Researcher: The starting design is an antibody Fv against a nuclear transport factor 2 family protein from Caulobacterales.

The target sequence is: MPDALLDQLKSRAEITEVVLAYVRGIDRCDEALLRSCFHPDARHKHGGFEGLSSDFCGRAMEICRGVVSTHHQLGPVSIDLRGEIAFTETYFTAHHRFGPTPPAGGRAHEDRFMGGRYIDRFERRDGVWKIAQRTGVNDWLRYEASADGGFWDGPADQRGRRDESDPVYSR

The starting Fv is: VH: QVQLQQPGAELVMPGASVKLSCKASGYVLKYAKMHWVKQRPGEGLEWIGEIETSNGKTNDNQKFKGKATLTVDKSSSTAYMQLSSLTSEDSAVYYCAREGLSLFGPDQIDYWGQGTSVTVSS VL: DIQMTQSPSSLSASLGGKVTITCKASQDIDNQLAWYQHKPGKGPRLLIHYASVLLPGIPSRFSGSGSGRDYSFSISNLEPVDIATYYCLQAYSGYTFGAGTKLELK

Folding the sequences together gives this model.
């Protein structure tokens, strides 16, 4: 028989995996994975968006089509576990690369750096932990013209990919 | 590629209403805010308001309360602005403009329609 | 409401020259300022956002600078395609355009 301590530890691990799946979903343009993080009725508020998390996920995938890359780095997930509900706070830093292919001989891309927090209410429904409400807050932003010295001109298989060809999917 | 298609011109009578359209293509309308901007002949640009296309919430310039009503039809990928009780002061070019897509940062008004020239005459 | 004072209202300049346009906000807007190019019969084109960051594909002869309340926009090595009206826009609280600067060729 599982004891209450084992259930609590398992719940904390599962909640942590949901937050990790979220940033992979964004960074790899993995819509199915991104959507799997949220209950069907989950609510979302971040970056001027407010509404259903399912609509936020569609917005996020639209943004993924419009950018060169994203990269999210997470801190530890702070978890206040209260039975079938949990409240979490997760710090993030992120980088977004914007811009089409530059003009011939040009490198006119934009890098956006940001830091913030994901403030989430999780619910366990039918034995599954997912986000029921997300409030994202930004603590800082920095915008710069890109200066990476042609990194994106290199071989594609040496970069992270934003589709099923990323090595994370072929392990 | 993002495009915002607006009718070129509208000729309307004083006191009437007109509903200006802005058809979006190259992105999904409900994922980005839409803005409307007025420019009278020989004058600069004036912000009318914005609509959160996912839920229909608006934030309007106080100057245009009662004059302009912003709506969206997500099924046709079209945003609308209705101008009511038209006077000669309403003769202008009206632009729709998309607020660019950003996950977490402030968005930018990045793509604009060509504008609709509204002429109010008897 | 935040007011934007854009100067000058018009400029005459020679091909290959440099021009500078300024916008002053009525309060600190934390670099939430954009610059637009507007040609007759077309929608405005975003050139610079966050005061100094060029959009992808915008030539480096365009530049922006400033902070707080005081912002500048410059075009170097002027070309005929740069003949347009230029606007600043603050997006810190609501949205306010400057009055515009009409650039003409000498």
């Amino acid at each position: 028989m599982p004891d209450a301590l084992l259930d609590q530890l398992k719940s904390r691990a599962e909640i942590t995996e949901v937050v990790l799946a979220y940033v992979r979903g964004i960074d790899r343009c993995d819509e199915a994975l991104l959507r799997s993080c949220f209950h069907p009725d989950a609510r979302h508020k971040h970056g001027g968006f407010e509404g259903l998390s399912s609509d936020f996920c569609g917005r996020a995938m639209e943004i993924c089509r419009g950018v060169v890359s994203t990269h999210h780095q997470l801190g530890p997930v702070s978890i206040d576990l209260r039975g079938e509900i949990a409240f979490t706070e997760t710090y993030f830093t992120a980088h977004h690369r914007f811009g089409p292919t530059p003009p011939a001989g040009g490198r006119a891309h934009e890098d956006r750096f940001m830091g913030g927090r994901y403030i989430d209410r999780f619910e366990r429904r039918d034995g599954v932990w997912k986000i029921a409400q997300r409030t994202g807050v930004n603590d800082w932003l920095r915008y710069e013209a890109s200066a990476d010295g042609g990194f994106w001109d290199g071989p594609a298989d040496q970069r992270g990919r934003r589709d099923e060809s990323d090595p994370v999917y072929s392990r | 590629q993002v495009q915002l298609q607006q009718p070129g011109a509208e000729l309307v009578m004083p006191g009437a209403s007109v509903k200006l359209s802005c058809k979006a293509s190259g992105y999904v309308l409900k994922y980005a805010k839409m803005h409307w901007v007025k420019q009278r002949p020989g004058e600069g640009l004036e912000w009318i308001g914005e609509i959160e296309t996912s839920n229909g919430k608006t934030n309007d310039n106080q100057k245009f309360k009662g004059k302009a009503t912003l709506t969206v039809d997500k099924s046709s990928s079209t945003a609308y602005m209705q101008l009511s009780s038209l006077t000669s002061e309403d003769s202008a070019v009206y632009y729709c403009a998309r607020e660019g897509l950003s996950l977490f940062g402030p968005d930018q008004i990045d793509y604009w329609g060509q504008g609709t020239s509204v002429t109010v005459s008897s | 409401d935040i007011q934007m004072t854009q100067s000058p209202s018009s400029l005459s300049a020679s091909l290959g020259g440099k021009v500078t346009i300024t916008c002053k906000a009525s309060q600190d807007i934390d670099n939430q300022l954009a610059w637009y190019q507007h040609k007759p019969g077309k929608g405005p084109r975003l050139l610079i956002h966050y005061a100094s960051v060029l959009l992808p594909g915008i030539p480096s002869r365009f530049s922006g600078s400033g902070s707080g309340r005081d912002y500048s926009f410059s075009i170097s090595n002027l070309e005929p395609v740069d003949i347009a009206t230029y606007y600043c826009l603050q997006a810190y609280s609501g949205y306010t355009f400057g009055a515009g600067t009409k650039l003409e060729l000498k």

With each chain numbered sequentially, how does it sit?

Modeller: Heavy-chain CDR-H3 supplies the core. Its Leu103 rests against target Phe56, Ala60, Ile63 and His96, while its Phe104 nestles among target His46, His72, Phe92, His96, Met114 and Tyr118. CDR-H1 lies along the target helix bearing Arg59 and Glu62, and light-chain CDR-L2 covers target Tyr143. All structures and binding effects here are computed estimates that only experiments could confirm.

Researcher: What does heavy-chain p.Tyr31Pro do in CDR-H1?

Modeller: It is predicted to weaken binding. Tyr31 lies against target Gly58, Arg59 and Glu62, with a backbone hydrogen bond to Arg59. The mutant cannot be placed reliably, so its contacts are unknown. Proline lacks both the aromatic surface and a backbone NH, and either loss might matter.

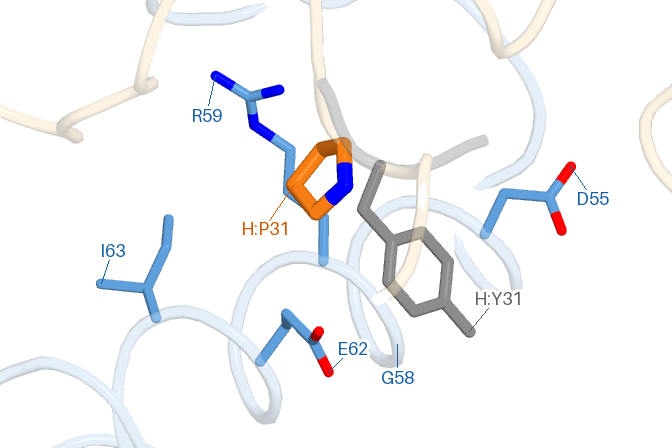
Heavy-chain p.Tyr31Pro overlaid on the parent's pose near target Gly58, Arg59 and Glu62, with the old side chain gray, the new one orange and target residues blue. These views use one predicted model apiece and draw its polar contacts as dashes; the text goes by what most predictions agree on, which may be fewer bonds.

Researcher: What about heavy-chain p.Tyr31Arg and p.Pro106Asp with light-chain p.Tyr50Asp?

Modeller: The modelled interface deteriorates sharply, with no dependable placement. Besides Tyr31's helix contacts, the parent sequence has heavy-chain Pro106 against target Leu141 and light-chain Tyr50 against target Tyr143. Swapping these rings for charges may sacrifice packing, but their separate effects are unresolved.

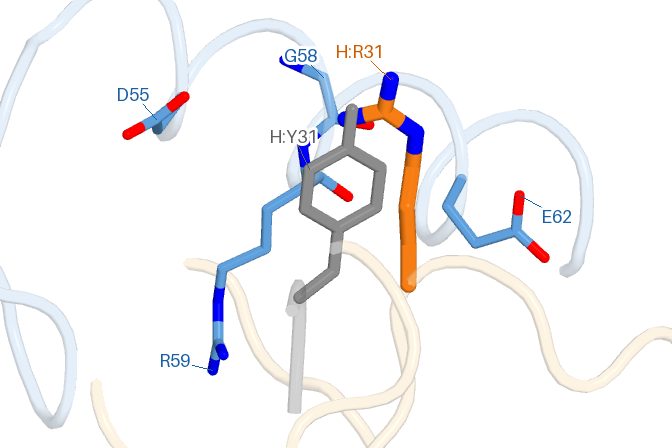
Heavy-chain p.Tyr31Arg with target Asp55, Gly58, Arg59 and Glu62.

Researcher: And heavy-chain p.Phe104Tyr, p.Gly105Leu and p.Pro106Asp, all in CDR-H3?

Modeller: Together they are predicted to strengthen binding, and this mutant becomes the parent sequence. Tyr104 keeps most of phenylalanine's pocket contacts and its backbone hydrogen bond to target Asn138, while adding hydrogen bonds to target Tyr22 and Tyr118. Gly105 only grazes the target, whereas Leu105 lies against target Leu141 and Tyr143. Asp106 gives up proline's Leu141 contact and merely brushes target Gly48 and Tyr143. Better pocket bonding and added hydrophobic surface are both plausible contributors.

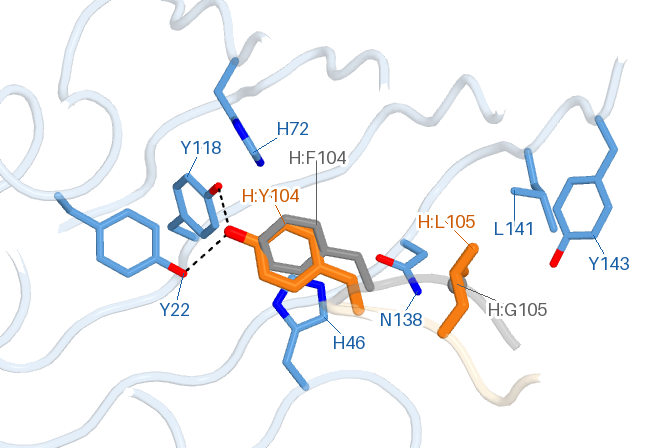
Heavy-chain p.Phe104Tyr and p.Gly105Leu with target Tyr22, His46, His72, Tyr118, Asn138, Leu141 and Tyr143.

Researcher: What happens with the reversal alone, heavy-chain p.Tyr104Phe?

Modeller: That is predicted to weaken binding, so tyrosine stays. Phenylalanine still occupies the pocket and regains target His96, but loses the hydrogen bonds to Tyr22 and Tyr118 and the packing against Phe56 and Tyr118. This replacement isolates the hydroxyl, suggesting that the pocket rewards a ring that can also satisfy its polar groups.

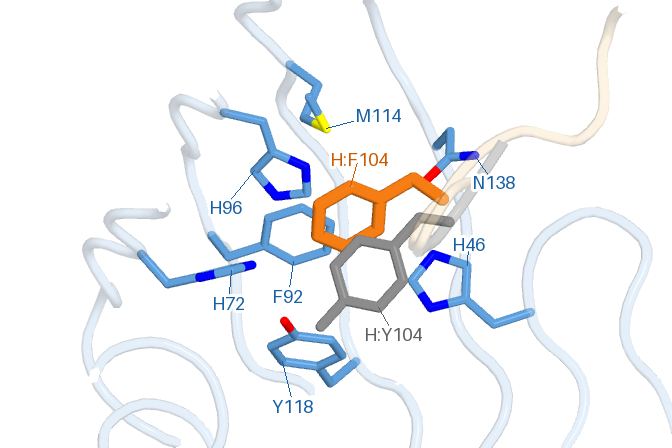
Heavy-chain p.Tyr104Phe with target His46, His72, Phe92, His96, Met114 and Tyr118.

Researcher: How do heavy-chain p.Gly26Glu, p.Leu103Phe and p.Asp107Asn fare?

Modeller: They are predicted to weaken binding greatly, and the complex has no trustworthy arrangement. In the parent sequence, Gly26 in CDR-H1 skims target Glu62, Leu103 fits among target Ile26, Phe56, Ala60, Ile63 and His96, and Asp107 forms a salt bridge with target Arg112. Repulsion from Glu62, crowding by the larger ring and the lost charge pair are all possible causes.

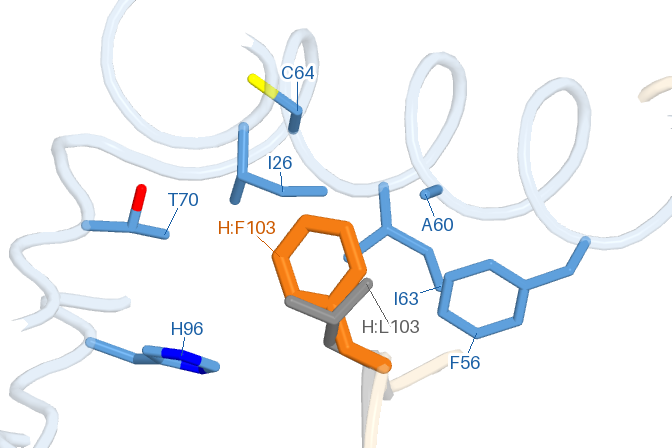
Heavy-chain p.Leu103Phe with target Ile26, Phe56, Ala60, Ile63 and His96.

Researcher: What of heavy-chain p.Leu29Gly in CDR-H1, with p.Gly100Trp and p.Gln108Glu in CDR-H3?

Modeller: The modelled interface improves, making this the new parent sequence. None of the old residues has a persistent target contact. Now Trp100 lies against target Phe98 and Arg107, partners that suit a broad aromatic ring. Gly29 just brushes target Glu62, and Glu108 still makes no steady contact.

The Fv also shifts. Heavy-chain Lys30 and Tyr31 gain backbone hydrogen bonds to target Glu62, and Leu105 reaches target Met114. Lys30 loses its salt bridge to target Asp55, Tyr31 its bond to Arg59, and Asp107 its salt bridge to Arg112. Tryptophan is a tempting explanation, but the gain belongs to the combination.

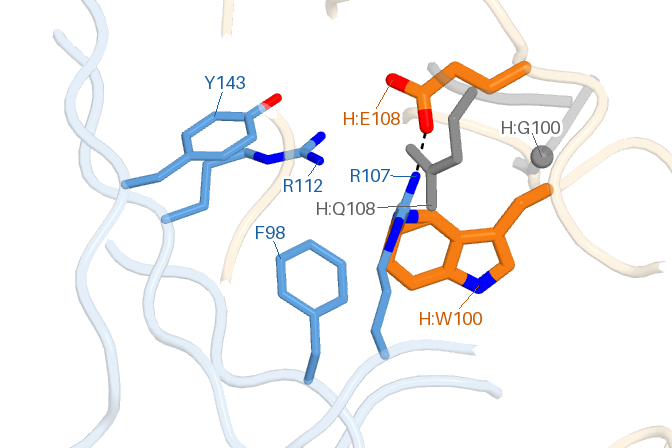
Heavy-chain p.Gly100Trp and p.Gln108Glu with target Phe98, Arg107, Arg112 and Tyr143.

Researcher: Suppose the mutant carries heavy-chain p.Trp100Gln, p.Leu101Tyr and p.Leu103Asp.

Modeller: The modelled interface deteriorates severely, leaving the Fv's position uncertain. The replacements remove Trp100's ring from target Phe98 and Arg107, enlarge Leu101 beside target Ile63, and put a charge where Leu103 meets a largely hydrophobic patch. Burying aspartate there would probably be costly, though it is not tested alone.

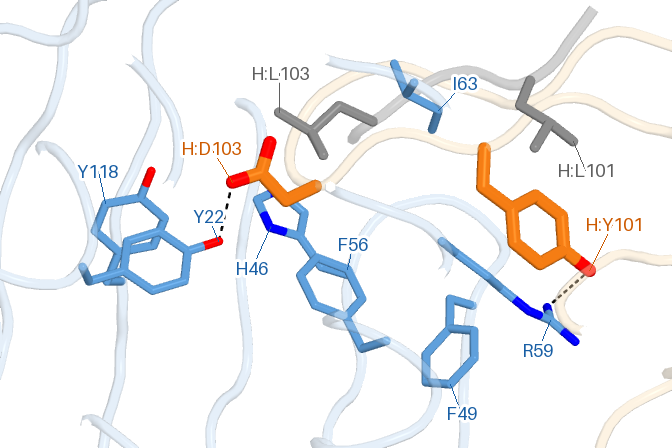
Heavy-chain p.Leu103Asp and p.Leu101Tyr with target Tyr22, His46, Phe56, Arg59 and Ile63.

Researcher: What does light-chain p.Gln32Asn do in CDR-L1?

Modeller: Predicted binding is essentially unchanged, and the parent sequence stands. Neither amide holds a contact with the target, so shortening the side chain probably has little to disturb.

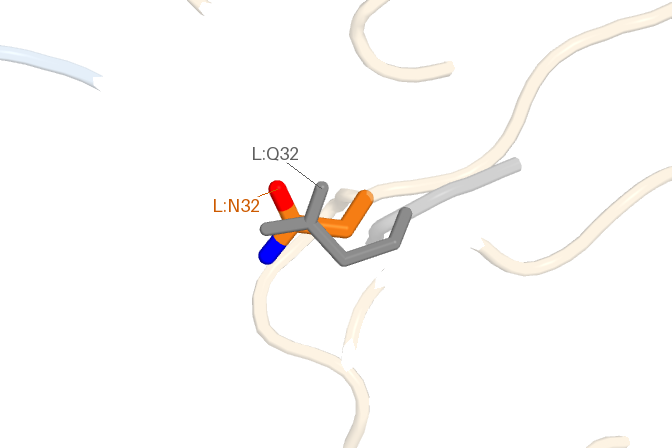
Light-chain p.Gln32Asn, with no target residue near enough to draw.

Researcher: And heavy-chain p.Ser102Leu, p.Leu103Ile and p.Tyr104Thr?

Modeller: These are predicted to weaken binding markedly, and no credible binding mode emerges. Ser102 hydrogen-bonds to target Arg112 and, through its backbone, to Arg59. Leucine has no polar side chain to offer there, isoleucine changes the shape presented to target Phe56 and Ile63, and threonine seems too short to reach Tyr104's partners, now target Tyr22, His72 and Tyr118. The blame cannot be divided among them.

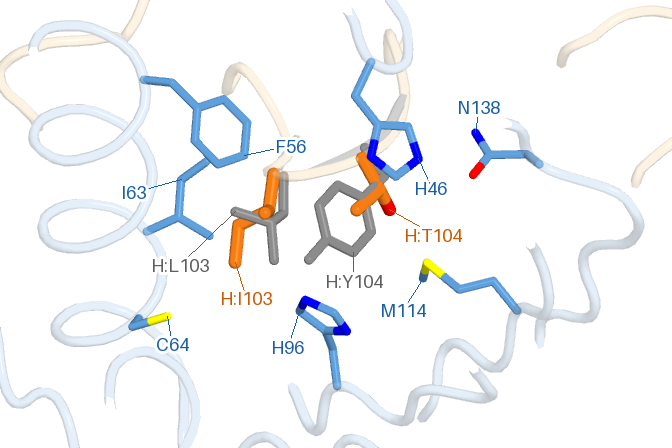
Heavy-chain p.Tyr104Thr and p.Leu103Ile with target His46, Phe56, Ile63, His96, Met114 and Asn138.

Researcher: How about light-chain p.Pro56Val in CDR-L2?

Modeller: The modelled interface is about as good as before, so proline stays. Both residues touch target Glu110 and Tyr143, but valine trades target Arg107 for Glu144 and Ala145. Elsewhere, heavy-chain Glu108 gains a salt bridge to target Arg112 and Tyr104 gains packing against His72. Heavy-chain Ser102 loses its bond to Arg112 and Leu105 its Met114 contact, while light-chain Leu55 leaves target Arg107. These exchanges may roughly cancel.

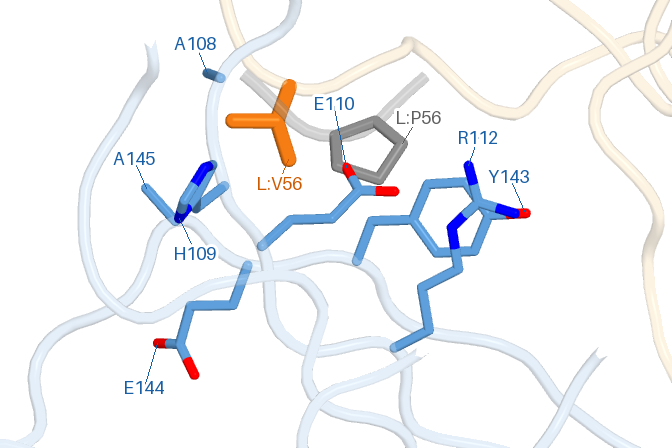
Light-chain p.Pro56Val with target Glu110, Arg112, Tyr143, Glu144 and Ala145.

Researcher: What is the effect of heavy-chain p.Asp110Tyr in CDR-H3?

Modeller: It is predicted to strengthen binding and is carried into the parent sequence. Yet Asp110's salt bridge with target Arg107 disappears, Tyr110 finds no lasting target contact, and light-chain Leu55 also loses Arg107. The contacts do not explain the gain, though they show that a salt bridge is not always worth keeping.

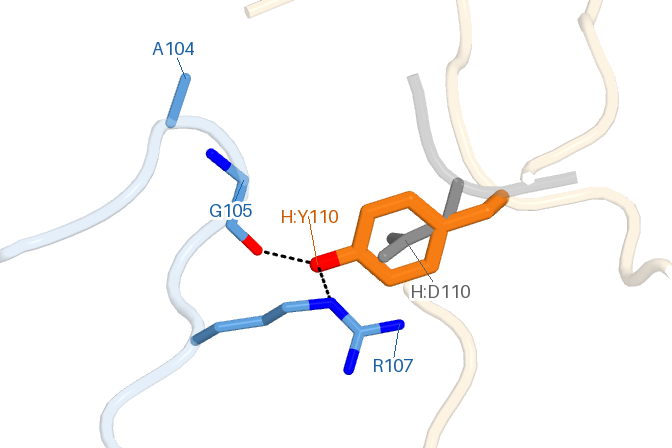
Heavy-chain p.Asp110Tyr with target Ala104, Gly105 and Arg107.

Researcher: What about heavy-chain p.Tyr104Arg, p.Leu105Val and p.Asp107Thr?

Modeller: The modelled interface deteriorates drastically, and the mutant has no reliable fit. In the parent sequence, Tyr104 fills its pocket and adds a backbone-to-backbone hydrogen bond with target Gly47, Leu105 touches target Met114 and Leu141, and Asp107 pairs with target Arg59. Arginine would bring charge among aromatic residues, valine has less reach, and threonine cannot form a salt bridge. Any of these could contribute.

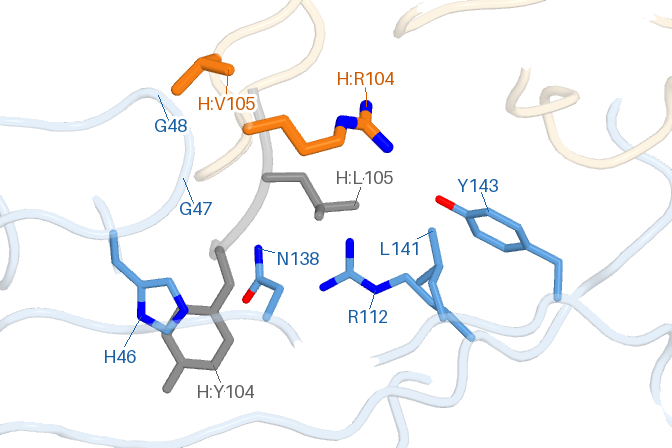
Heavy-chain p.Tyr104Arg and p.Leu105Val overlaid on the parent's pose near target His46, Gly47, Asn138, Leu141 and Tyr143.

Researcher: And heavy-chain p.Tyr27Leu, p.Tyr104Arg and p.Tyr110Phe?

Modeller: This set is predicted to weaken binding substantially, again without a convincing placement. Tyr27 in CDR-H1 lies against target Glu62 and Gly66 and hydrogen-bonds to Glu62's backbone, while Tyr110 has no stable target contact. Arg104 is shared with the previous mutant, which casts suspicion on it, but it never appears alone.

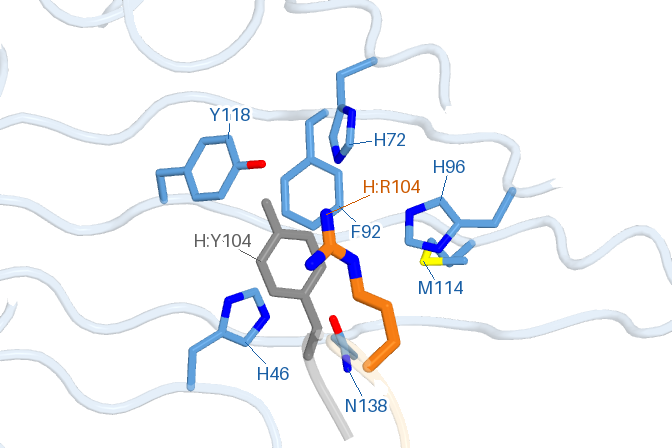
Heavy-chain p.Tyr104Arg with target His46, His72, Phe92, His96, Met114 and Tyr118.

Researcher: What does light-chain p.Gln32Asn do now that heavy-chain Tyr110 is present?

Modeller: The modelled interface holds level, and glutamine is retained. As before, neither residue engages the target consistently.

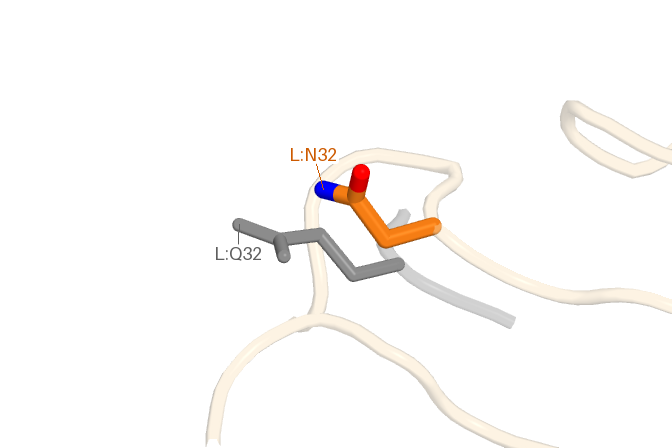
Light-chain p.Gln32Asn, shown without target residues because none is close enough.

Researcher: Which design is best overall?

Modeller: The one carrying heavy-chain p.Leu29Gly, p.Gly100Trp, p.Phe104Tyr, p.Gly105Leu, p.Pro106Asp, p.Gln108Glu and p.Asp110Tyr. It is predicted to bind far better than the starting design, with moderate confidence in the interface.

Its sequence is: VH: QVQLQQPGAELVMPGASVKLSCKASGYVGKYAKMHWVKQRPGEGLEWIGEIETSNGKTNDNQKFKGKATLTVDKSSSTAYMQLSSLTSEDSAVYYCAREWLSLYLDDEIYYWGQGTSVTVSS VL: DIQMTQSPSSLSASLGGKVTITCKASQDIDNQLAWYQHKPGKGPRLLIHYASVLLPGIPSRFSGSGSGRDYSFSISNLEPVDIATYYCLQAYSGYTFGAGTKLELK

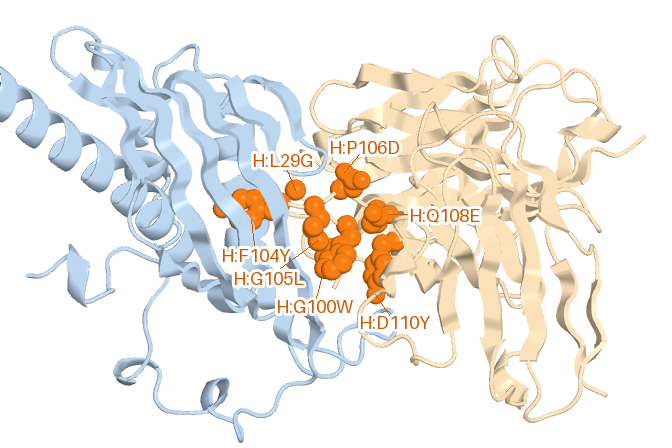
The whole final complex, with the target pale blue, the binder pale orange and side chains that differ from the start as orange spheres.

Researcher: So what does this target want from a binder?

Modeller: The predictions favor an interface carried by heavy-chain CDR-H3. The clearest preference is tyrosine at 104, with its ring in the aromatic pocket and its hydroxyl near target Tyr22, His72 and Tyr118. Around it, the best model has leucines at 101 and 103 against the helix bearing target Ile63, Leu105 against target Met114 and Leu141, and Trp100 against target Phe98. Ser102, Asp106 and Asp107 supply polar contacts to target Arg112, Gly48 and Arg59, respectively. These other preferences rest on contacts and combined replacements, so they are less certain.

Outside the core, the predictions favor heavy-chain Tyr27 and Tyr31 beside target Glu62, and tyrosine over aspartate at heavy-chain 110, while light-chain 32 and 56 tolerate the modest changes tried. They argue against proline at heavy-chain 31, against removing the hydroxyl at 104, and against combinations that reshape Leu103 or put a charged or small residue at 104.